Biochemist: The target is YncA, an L-amino acid N-acyltransferase from Actinomycetes, and the binder is a nanobody. How does the starting design sit?

Target: MLRPATAADAELLFSWANDPETRARSFSGTAITWSDHLQWFTALLADTERALWLLESDGRAVASIRFEPFGDRARVSVQVAPGERGQGHGRRVVAEASALYVSASGRGLLAEVKPDNAASIAVFEAAGFHRAADQVDGARRYVLEPVRSGGDGAD

Starting nanobody: QVQLVETGGGLVQAGGSLRLSCAASGSTSSISNMGWFRQAPGKEREFVATIRLGSGITYYADSVKGRFTISRDNGKNMVYLQMHSLKPEDTAIYYCAAAYDYDASSPSDFDYWGQGTQVTVSS

The two are predicted to dock like this:
């Protein structure tokens, strides 16, 4: 079940960001400070143009997804809870939340993924994203466009 | 919606100093990271420096460590790049960039970009 994040989720999401495996794959490799996390999270919750949703399974949060403005589209970011990886939660949260967000907002989605991140590529492709032309230094772009109502035979 | 405007570019002799400024306007409370990238003619845009707006932690490209300093004011609406000991290799267009994500490192991680300011270092 998808739900919006609230202020009560701050410590949980901080612990996910500071998971050792997550830090090992990050730019700096160093631990995330509480002040960086809190500034980021507080700003996100106050921002009516951004969304952060949690996927819950059996009463626990197993993945998060956020949508942030990027031109006429929204950029998509996904995180799976430590200890919940490899169970299809990333595929599920992307599929469910992307469909819901596009239907509600009418905006297309953009995911930017490193070429060597096969797991993320598979997740976005399974959710109906298609590869667009590269526009930024080596990152692949995957897009999901809104499905138009009224079918193909409209007047 | 964030707009970034760079100033302070120009012509300088090798060994000289220059200070770039980046003014951020609009929804600036939503950004968590700001930085500088540069692009020389015929080359790809490369990372120069970033600053995390919550903690103030900075990161620098190896080619500029010890010569360049990134900083910002307390209001978080201005970011600066102080450049010392400039070399002809530093000649490029310098771009200010801002990101929602404080762990941003590559150009694709940044959500907003300025128009750039030219820095030319003469021998």
């Amino acid at each position: 079940m998808l739900r919006p994040a609230t202020a009560a989720d701050a410590e949980l999401l901080f612990s996910w960001a500071n998971d050792p495996e997550t830090r090992a794959r990050s730019f700096s490799g160093t631990a995330i400070t509480w002040s960086d996390h809190l500034q980021w999270f507080t700003a996100l919750l106050a921002d009516t143009e951004r969304a952060l949703w949690l996927l819950e399974s059996d009463g626990r949060a197993v993945a998060s997804i956020r949508f942030e403005p990027f031109g006429d589209r929204a950029r998509v970011s996904v995180q799976v809870a430590p200890g919940e990886r490899g169970q299809g939660h990333g595929r599920r949260v992307v599929a469910e939340a992307s469909a819901l967000y596009v239907s509600a907002s009418g905006r297309g989605l953009l995911a930017e993924v490193k070429p060597d991140n096969a797991a993320s590529i598979a997740v976005f492709e399974a959710a109906g994203f298609h590869r667009a032309a590269d526009q930024v230094d080596g990152a692949r772009r995957y897009v999901l466009e809104p499905v138009r109502s009224g079918g193909d035979g409209a007047d | 919606q964030v707009q970034l405007v760079e100033t302070g570019g120009g012509l300088v002799q090798a060994g000289g100093s220059l200070r770039l400024s980046c003014a951020a306007s609009g929804s600036t409370s939503s950004i968590s990271n700001m930085g500088w990238f540069r692009q020389a003619p015929g080359k790809e845009r490369e990372f120069v420096a970033t600053i995390r707006l919550g903690s103030g932690i900075t990161y620098y490209a190896d080619s500029v460590k010890g010569r360049f300093t990134i900083s910002r004011d307390n209001g978080k609406n201005m970011v600066y790049l102080q450049m010392h000991s400039l070399k002809p290799e530093d000649t490029a267009i310098y771009y200010c960039a801002a990101a929602y994500d404080y762990d941003a490192s590559s150009p694709s991680d940044f959500d907003y970009w300025g128009q750039g300011t030219q820095v030319t270092v003469s021998s």

Structural biologist: All structures and binding changes here are computed, not measured. Numbering is sequential along each chain, with no antibody scheme. CDR1 hydrogen-bonds to target Q39 and D47, and CDR2 meets target D36. In CDR3, Y100 and Y102 pack against the target, while D101, D103 and D111 pair with target R66, R23 and R75, respectively.

Biochemist: Take that as our template. Which binds more strongly, the template or S30R in CDR1?

Structural biologist: The variant is predicted to be stronger. The serine hydrogen-bonds to target D47, whereas arginine forms salt bridges with D47 and E49 and lies against R50. A long, positive side chain seems to suit this acidic patch. Binder Y100 also gains a hydrogen bond to the target's P69 backbone. S30R joins the template.

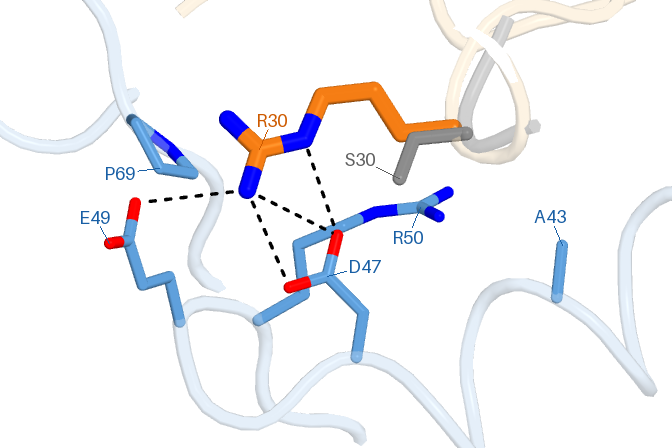
S30R near target D47, E49 and R50, with the old side chain gray, the new one orange and target residues blue. Each close-up shows one of several predicted models, with close polar atoms joined by dashes; the description keeps to bonds found in a majority of the models.

Biochemist: Does S32A/I57L/D111P/Y112R, spanning all three CDRs, improve affinity?

Structural biologist: No, predicted affinity drops sharply. Binder positions 32, 57 and 112 only graze the target to begin with. D111P trades the salt bridge to target R75 for packing on F70, and binder Y100 loses its hold on target R50 and P69. Proline may distort CDR3, but no mutation is isolated.

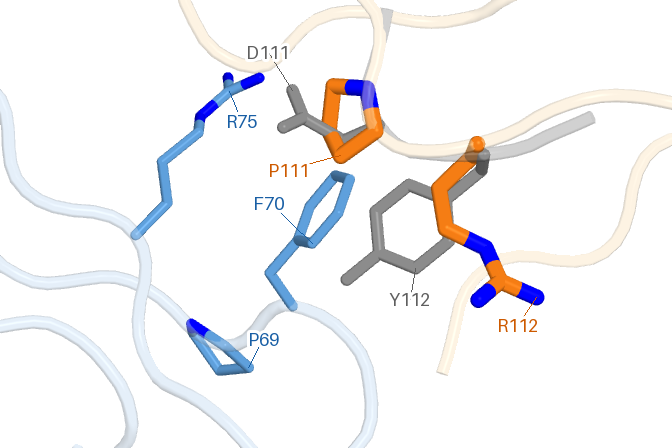
D111P and Y112R with target P69, F70 and R75.

Biochemist: With S106I in CDR3, is binding tightened or loosened?

Structural biologist: Seemingly neither, in the prediction. A hydrogen bond to target D137 gives way to packing against the same residue, perhaps an even exchange. The template keeps its serine.

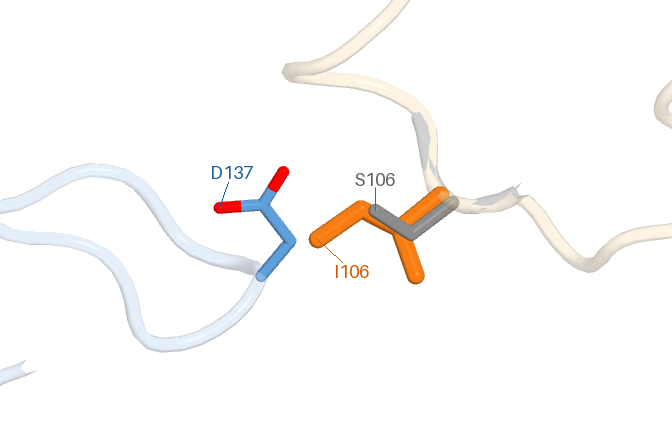
S106I beside target D137.

Biochemist: How does D101N in CDR3 alter recognition of the target?

Structural biologist: Predicted recognition is essentially unchanged. The aspartate pairs with target R66 but also sits near the negative E68. Asparagine gives up both attraction and repulsion, which may cancel, and only brushes target W40 and R66. Binder F110 gains a backbone hydrogen bond to target R75. The mutation is not kept.

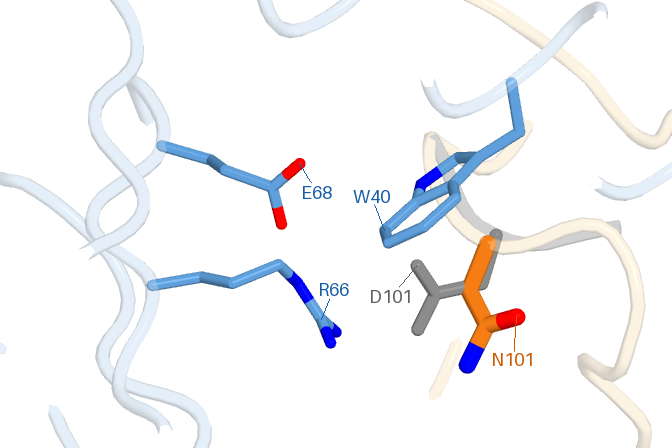
D101N with target W40, R66 and E68.

Biochemist: Is R30K/R52A/Y100W/F110H likely to gain or lose affinity?

Structural biologist: It is predicted to lose a great deal, and its placement on the target becomes uncertain. The mutations remove binder R52's salt bridge to target D36 and alter the well-connected R30 and Y100, along with the marginal F110. We cannot tell whether lysine alone would serve at position 30.

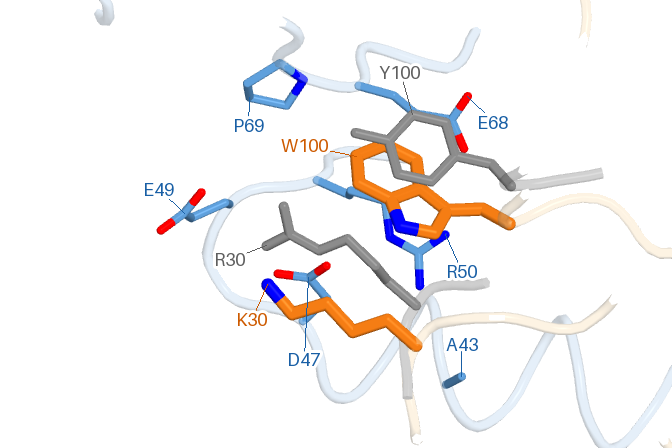
Y100W and R30K with target D47, E49, R50, E68 and P69.

Biochemist: I claim that R30Y is a better binder than the template. Do you agree?

Structural biologist: I disagree; it is predicted to bind far worse. Tyrosine rests on target A43 and D47 but cannot replace the salt bridges to D47 and E49. Binder Y100 also loses its backbone bond to target P69. Bulk appears to be a poor substitute for charge here.

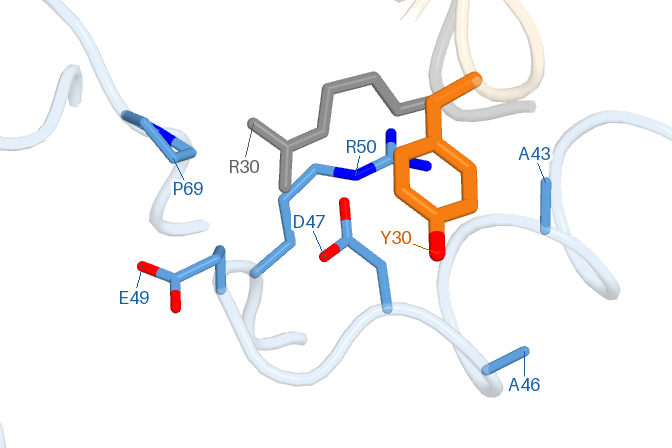
R30Y with target A43, D47, E49 and R50.

Biochemist: How does Y100R in CDR3 rank against the template?

Structural biologist: The template is predicted to bind much more strongly. Tyrosine packs against target R50, E68 and P69 and hydrogen-bonds to the P69 backbone. Arginine gains a salt bridge to E68, but abandons R50 and P69 and approaches the positive R75. The new ion pair apparently cannot make up for the ring's fit.

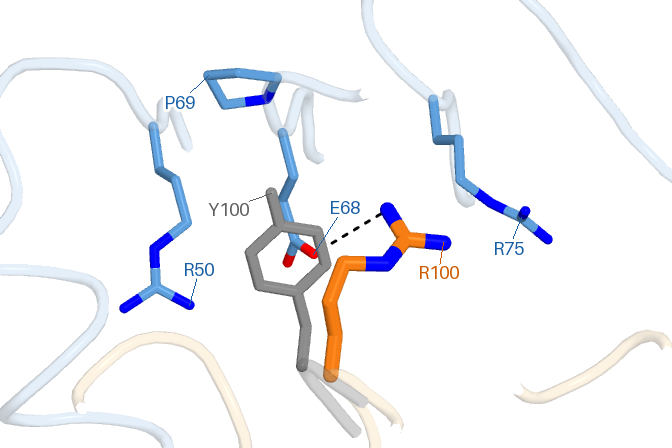
Y100R with target R50, E68, P69 and R75.

Biochemist: Would Y102W, also in CDR3, improve affinity?

Structural biologist: No, computed affinity falls steeply, and no reliable binding arrangement emerges. The tyrosine nestles among target I32, D36, H37 and W40. Tryptophan may be too large for that space, though this is an inference from the template alone.

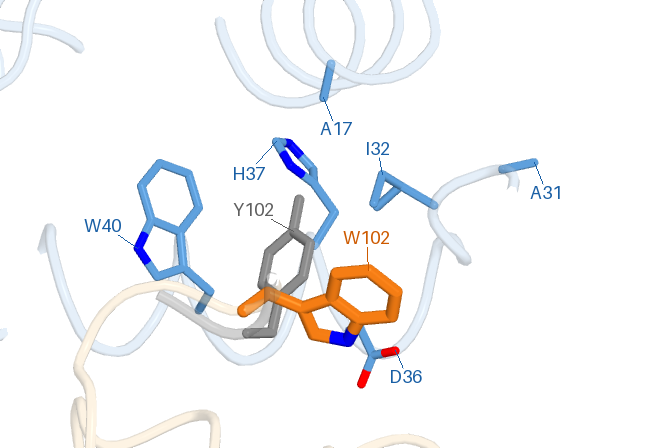
Y102W laid onto the earlier design's pose, with target I32, D36, H37 and W40.

Biochemist: Does D101Y tighten or loosen binding?

Structural biologist: It tightens it, by the look of the prediction. The bridge to target R66 and the repulsion from E68 both go, and the ring packs on target W40. Since removing the charge with asparagine changes little, the aromatic packing probably matters. Binder R52 and Y59 also gain hydrogen bonds to the backbone of target A31 and F27, respectively, and binder D103 bonds to target S26. The template now carries S30R/D101Y.

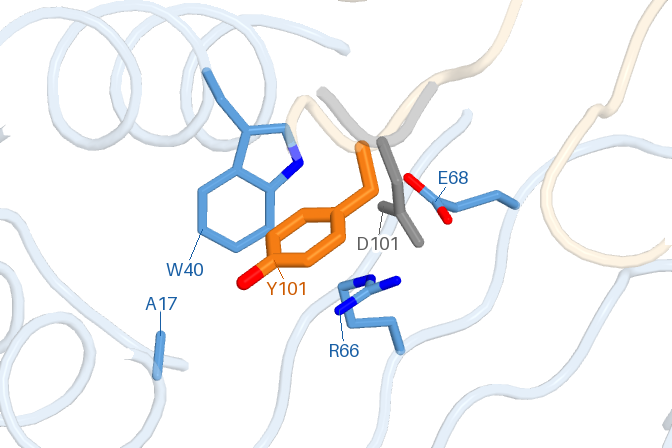
D101Y with target W40, R66 and E68.

Biochemist: What does S55G/Y101F/D103G/F110P do to recognition?

Structural biologist: Predicted recognition worsens greatly, with no dependable docking. The glycines remove side chains that bond to the target: binder S55 to D36, and binder D103 to R23 and S26. Proline may disturb position 110's backbone bond to target R75. Phenylalanine keeps a ring at 101, but its own effect is hidden among these changes.

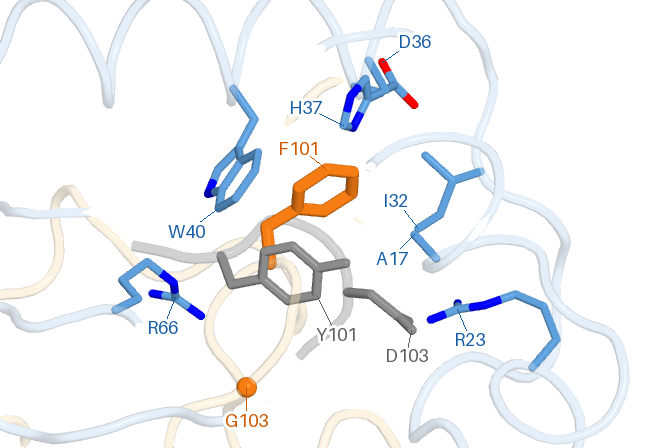
Y101F and D103G with target R23, W40 and R66.

Biochemist: Should we expect R52W/Y59L/P107Q/D111I to gain or lose affinity?

Structural biologist: A large loss is predicted, and the complex is too uncertain to read new contacts from. In the template, binder R52 and D111 pair with target D36 and R75, Y59 lies on target F27 and S28, and P107 has no stable partner. Replacing the charged residues with hydrophobic ones is a plausible cause, though unproven.

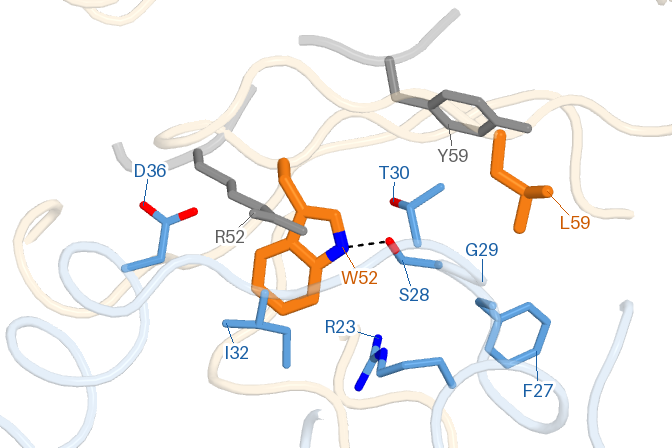
R52W and Y59L with target R23, F27, S28 and D36.

Biochemist: Suppose I say R30Y/R52Y/S55G/Y59Q binds better than the template.

Structural biologist: I would disagree; it is modelled as far worse, without a settled position on the target. R30Y is already damaging alone in the earlier template. This design also replaces the CDR2 side chains that hold target D36 and F27, so the blame cannot be apportioned.

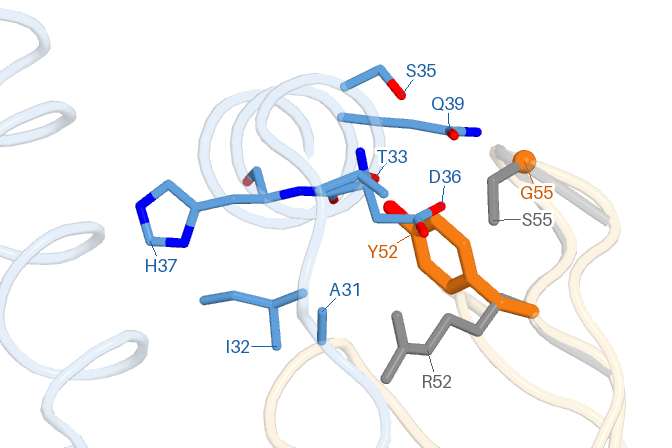
R52Y and S55G laid onto the earlier design's pose, with target A31, T33 and D36.

Biochemist: Which is stronger, R30S/S32N/Y100H/Y101I or the template?

Structural biologist: The template, by a wide predicted margin; the variant cannot be placed reliably. It undoes the favorable arginine at 30 and replaces the tyrosines that pack on target P69 and W40. Binder S32 only skims the target, so the other changes are likelier causes.

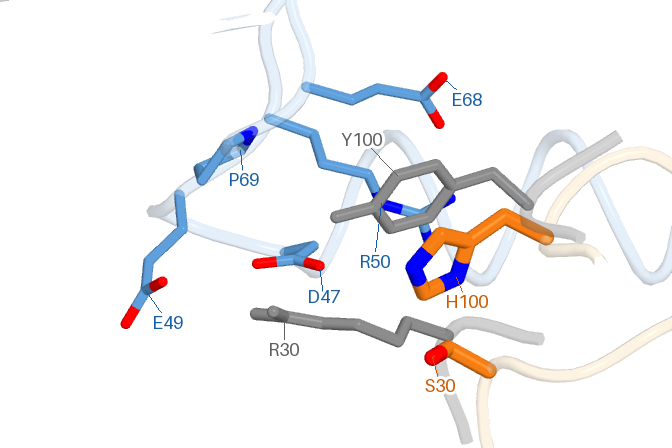
Y100H and R30S with target D47, E49, R50, E68 and P69.

Biochemist: Can you tell me whether T28I in CDR1 improves affinity?

Structural biologist: No, predicted affinity is steady. Neither side chain makes lasting contact with the target. Binder Y59 loses its hydrogen bond to the target's F27 backbone, at no evident cost. The template stays as it is.

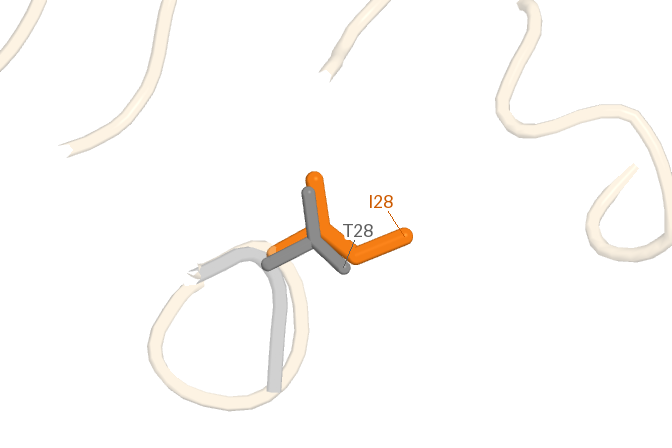
T28I, with no target residue close enough to be drawn.

Biochemist: Is binding tighter or looser with R30H?

Structural biologist: Much looser, according to the prediction. Histidine packs on target D47 and hydrogen-bonds to it, but the salt bridges to D47 and E49 vanish. Binder Y100 and D103 also lose hydrogen bonds, to target P69 and S26. Shorter and mostly neutral, histidine probably lacks the reach and charge this patch favors.

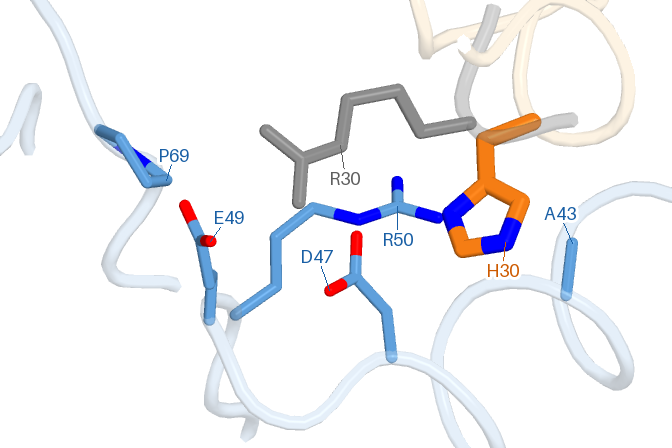
R30H with target D47, E49 and R50.

Biochemist: How does Y101P affect recognition?

Structural biologist: Recognition is predicted to worsen markedly. The ring's packing on target W40 shrinks to a glancing touch of W40 and R66, and the bonds from binder R52 to target A31 and binder D103 to target S26 disappear. Asparagine makes similarly little contact yet matches aspartate, so proline's backbone constraint may add to the loss.

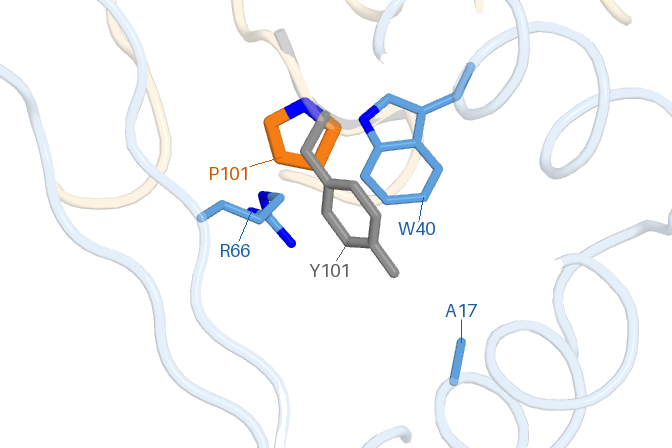
Y101P with target A17, W40 and R66.

Biochemist: Is Y59V, beside the CDR2 loop, likely to gain or lose affinity?

Structural biologist: Likely neither; predicted affinity holds. Valine gives up the packing on target F27 and S28 and the hydrogen bond to the F27 backbone, merely brushing target T30. The contacts do not explain why this costs so little. The template keeps tyrosine.

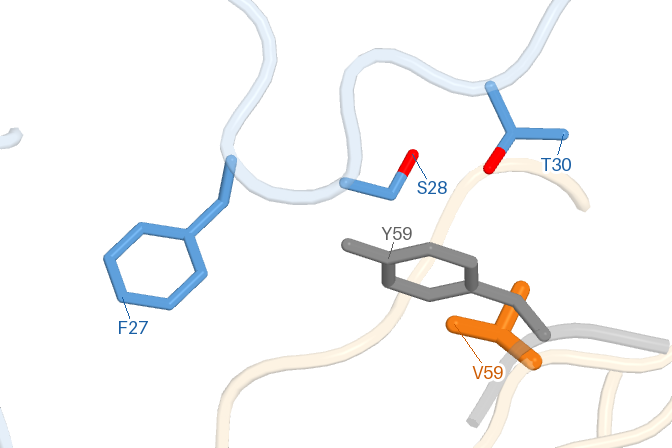
Y59V with target F27, S28 and T30.

Biochemist: My claim is that T28I/G54V/I57T/T58S binds better than the template. Agree or disagree?

Structural biologist: Agree, it is predicted to bind better. Binder G54 hardly reaches target D36 and Q39, whereas valine packs on S35, D36 and Q39 and hydrogen-bonds to D36 through its backbone. Position 57 still rests on target T30, and positions 28 and 58 make no lasting contact. Elsewhere, binder R52 bonds to the target's T30 backbone, while binder S55 and Y102 gain packing on target T33 and A17. Valine covering that helix surface is the likeliest explanation, but it is not isolated. All four mutations are kept.

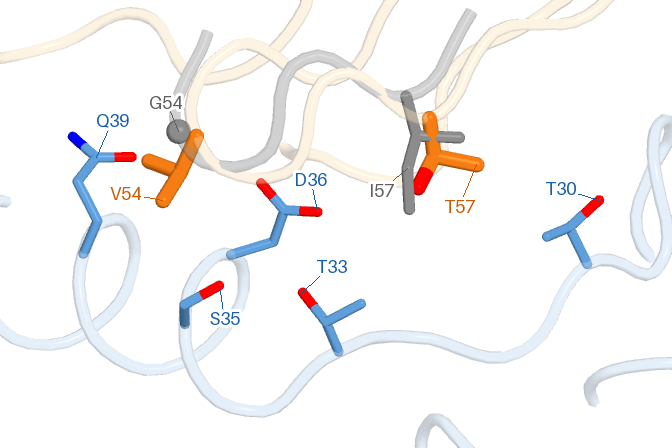
G54V and I57T with target T30, T33, S35, D36 and Q39.

Biochemist: Which design is best overall?

Structural biologist: That one, carrying T28I/S30R/G54V/I57T/T58S/D101Y. It is predicted to bind far better than the start, with a confidently modelled interface.

Final nanobody: QVQLVETGGGLVQAGGSLRLSCAASGSISRISNMGWFRQAPGKEREFVATIRLVSGTSYYADSVKGRFTISRDNGKNMVYLQMHSLKPEDTAIYYCAAAYYYDASSPSDFDYWGQGTQVTVSS

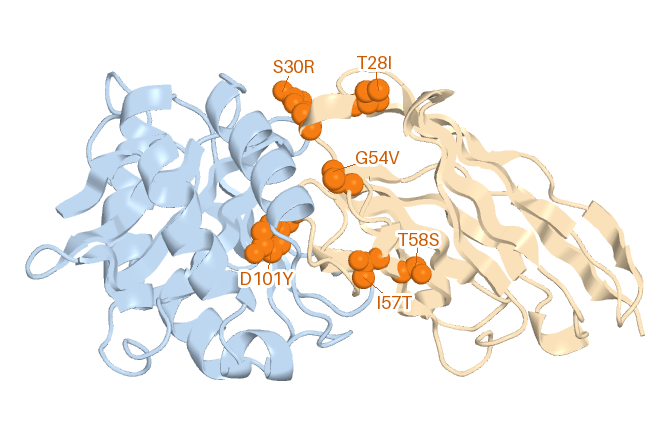
The whole final complex, with the target pale blue, the binder pale orange and side chains that differ from the start as orange spheres.

Biochemist: So what does this target want from a binder?

Structural biologist: The predictions favor arginine at binder position 30, reaching target D47 and E49, and a run of tyrosines in CDR3: Y100 against target R50, E68 and P69, Y101 on W40, and Y102 among I32, D36, H37 and W40.

Less directly, they support a compact hydrophobic residue such as valine at binder 54, with R52 and S55 meeting target D36, and binder D103 and D111 pairing with target R23 and R75. Those positions change only in combinations, so their individual worth is uncertain. Binder positions 28, 59 and 106 tolerate the substitutions tried.

The predictions argue against tyrosine or histidine at 30, arginine at 100, proline at 101 and tryptophan at 102, and against replacing several anchoring side chains at once.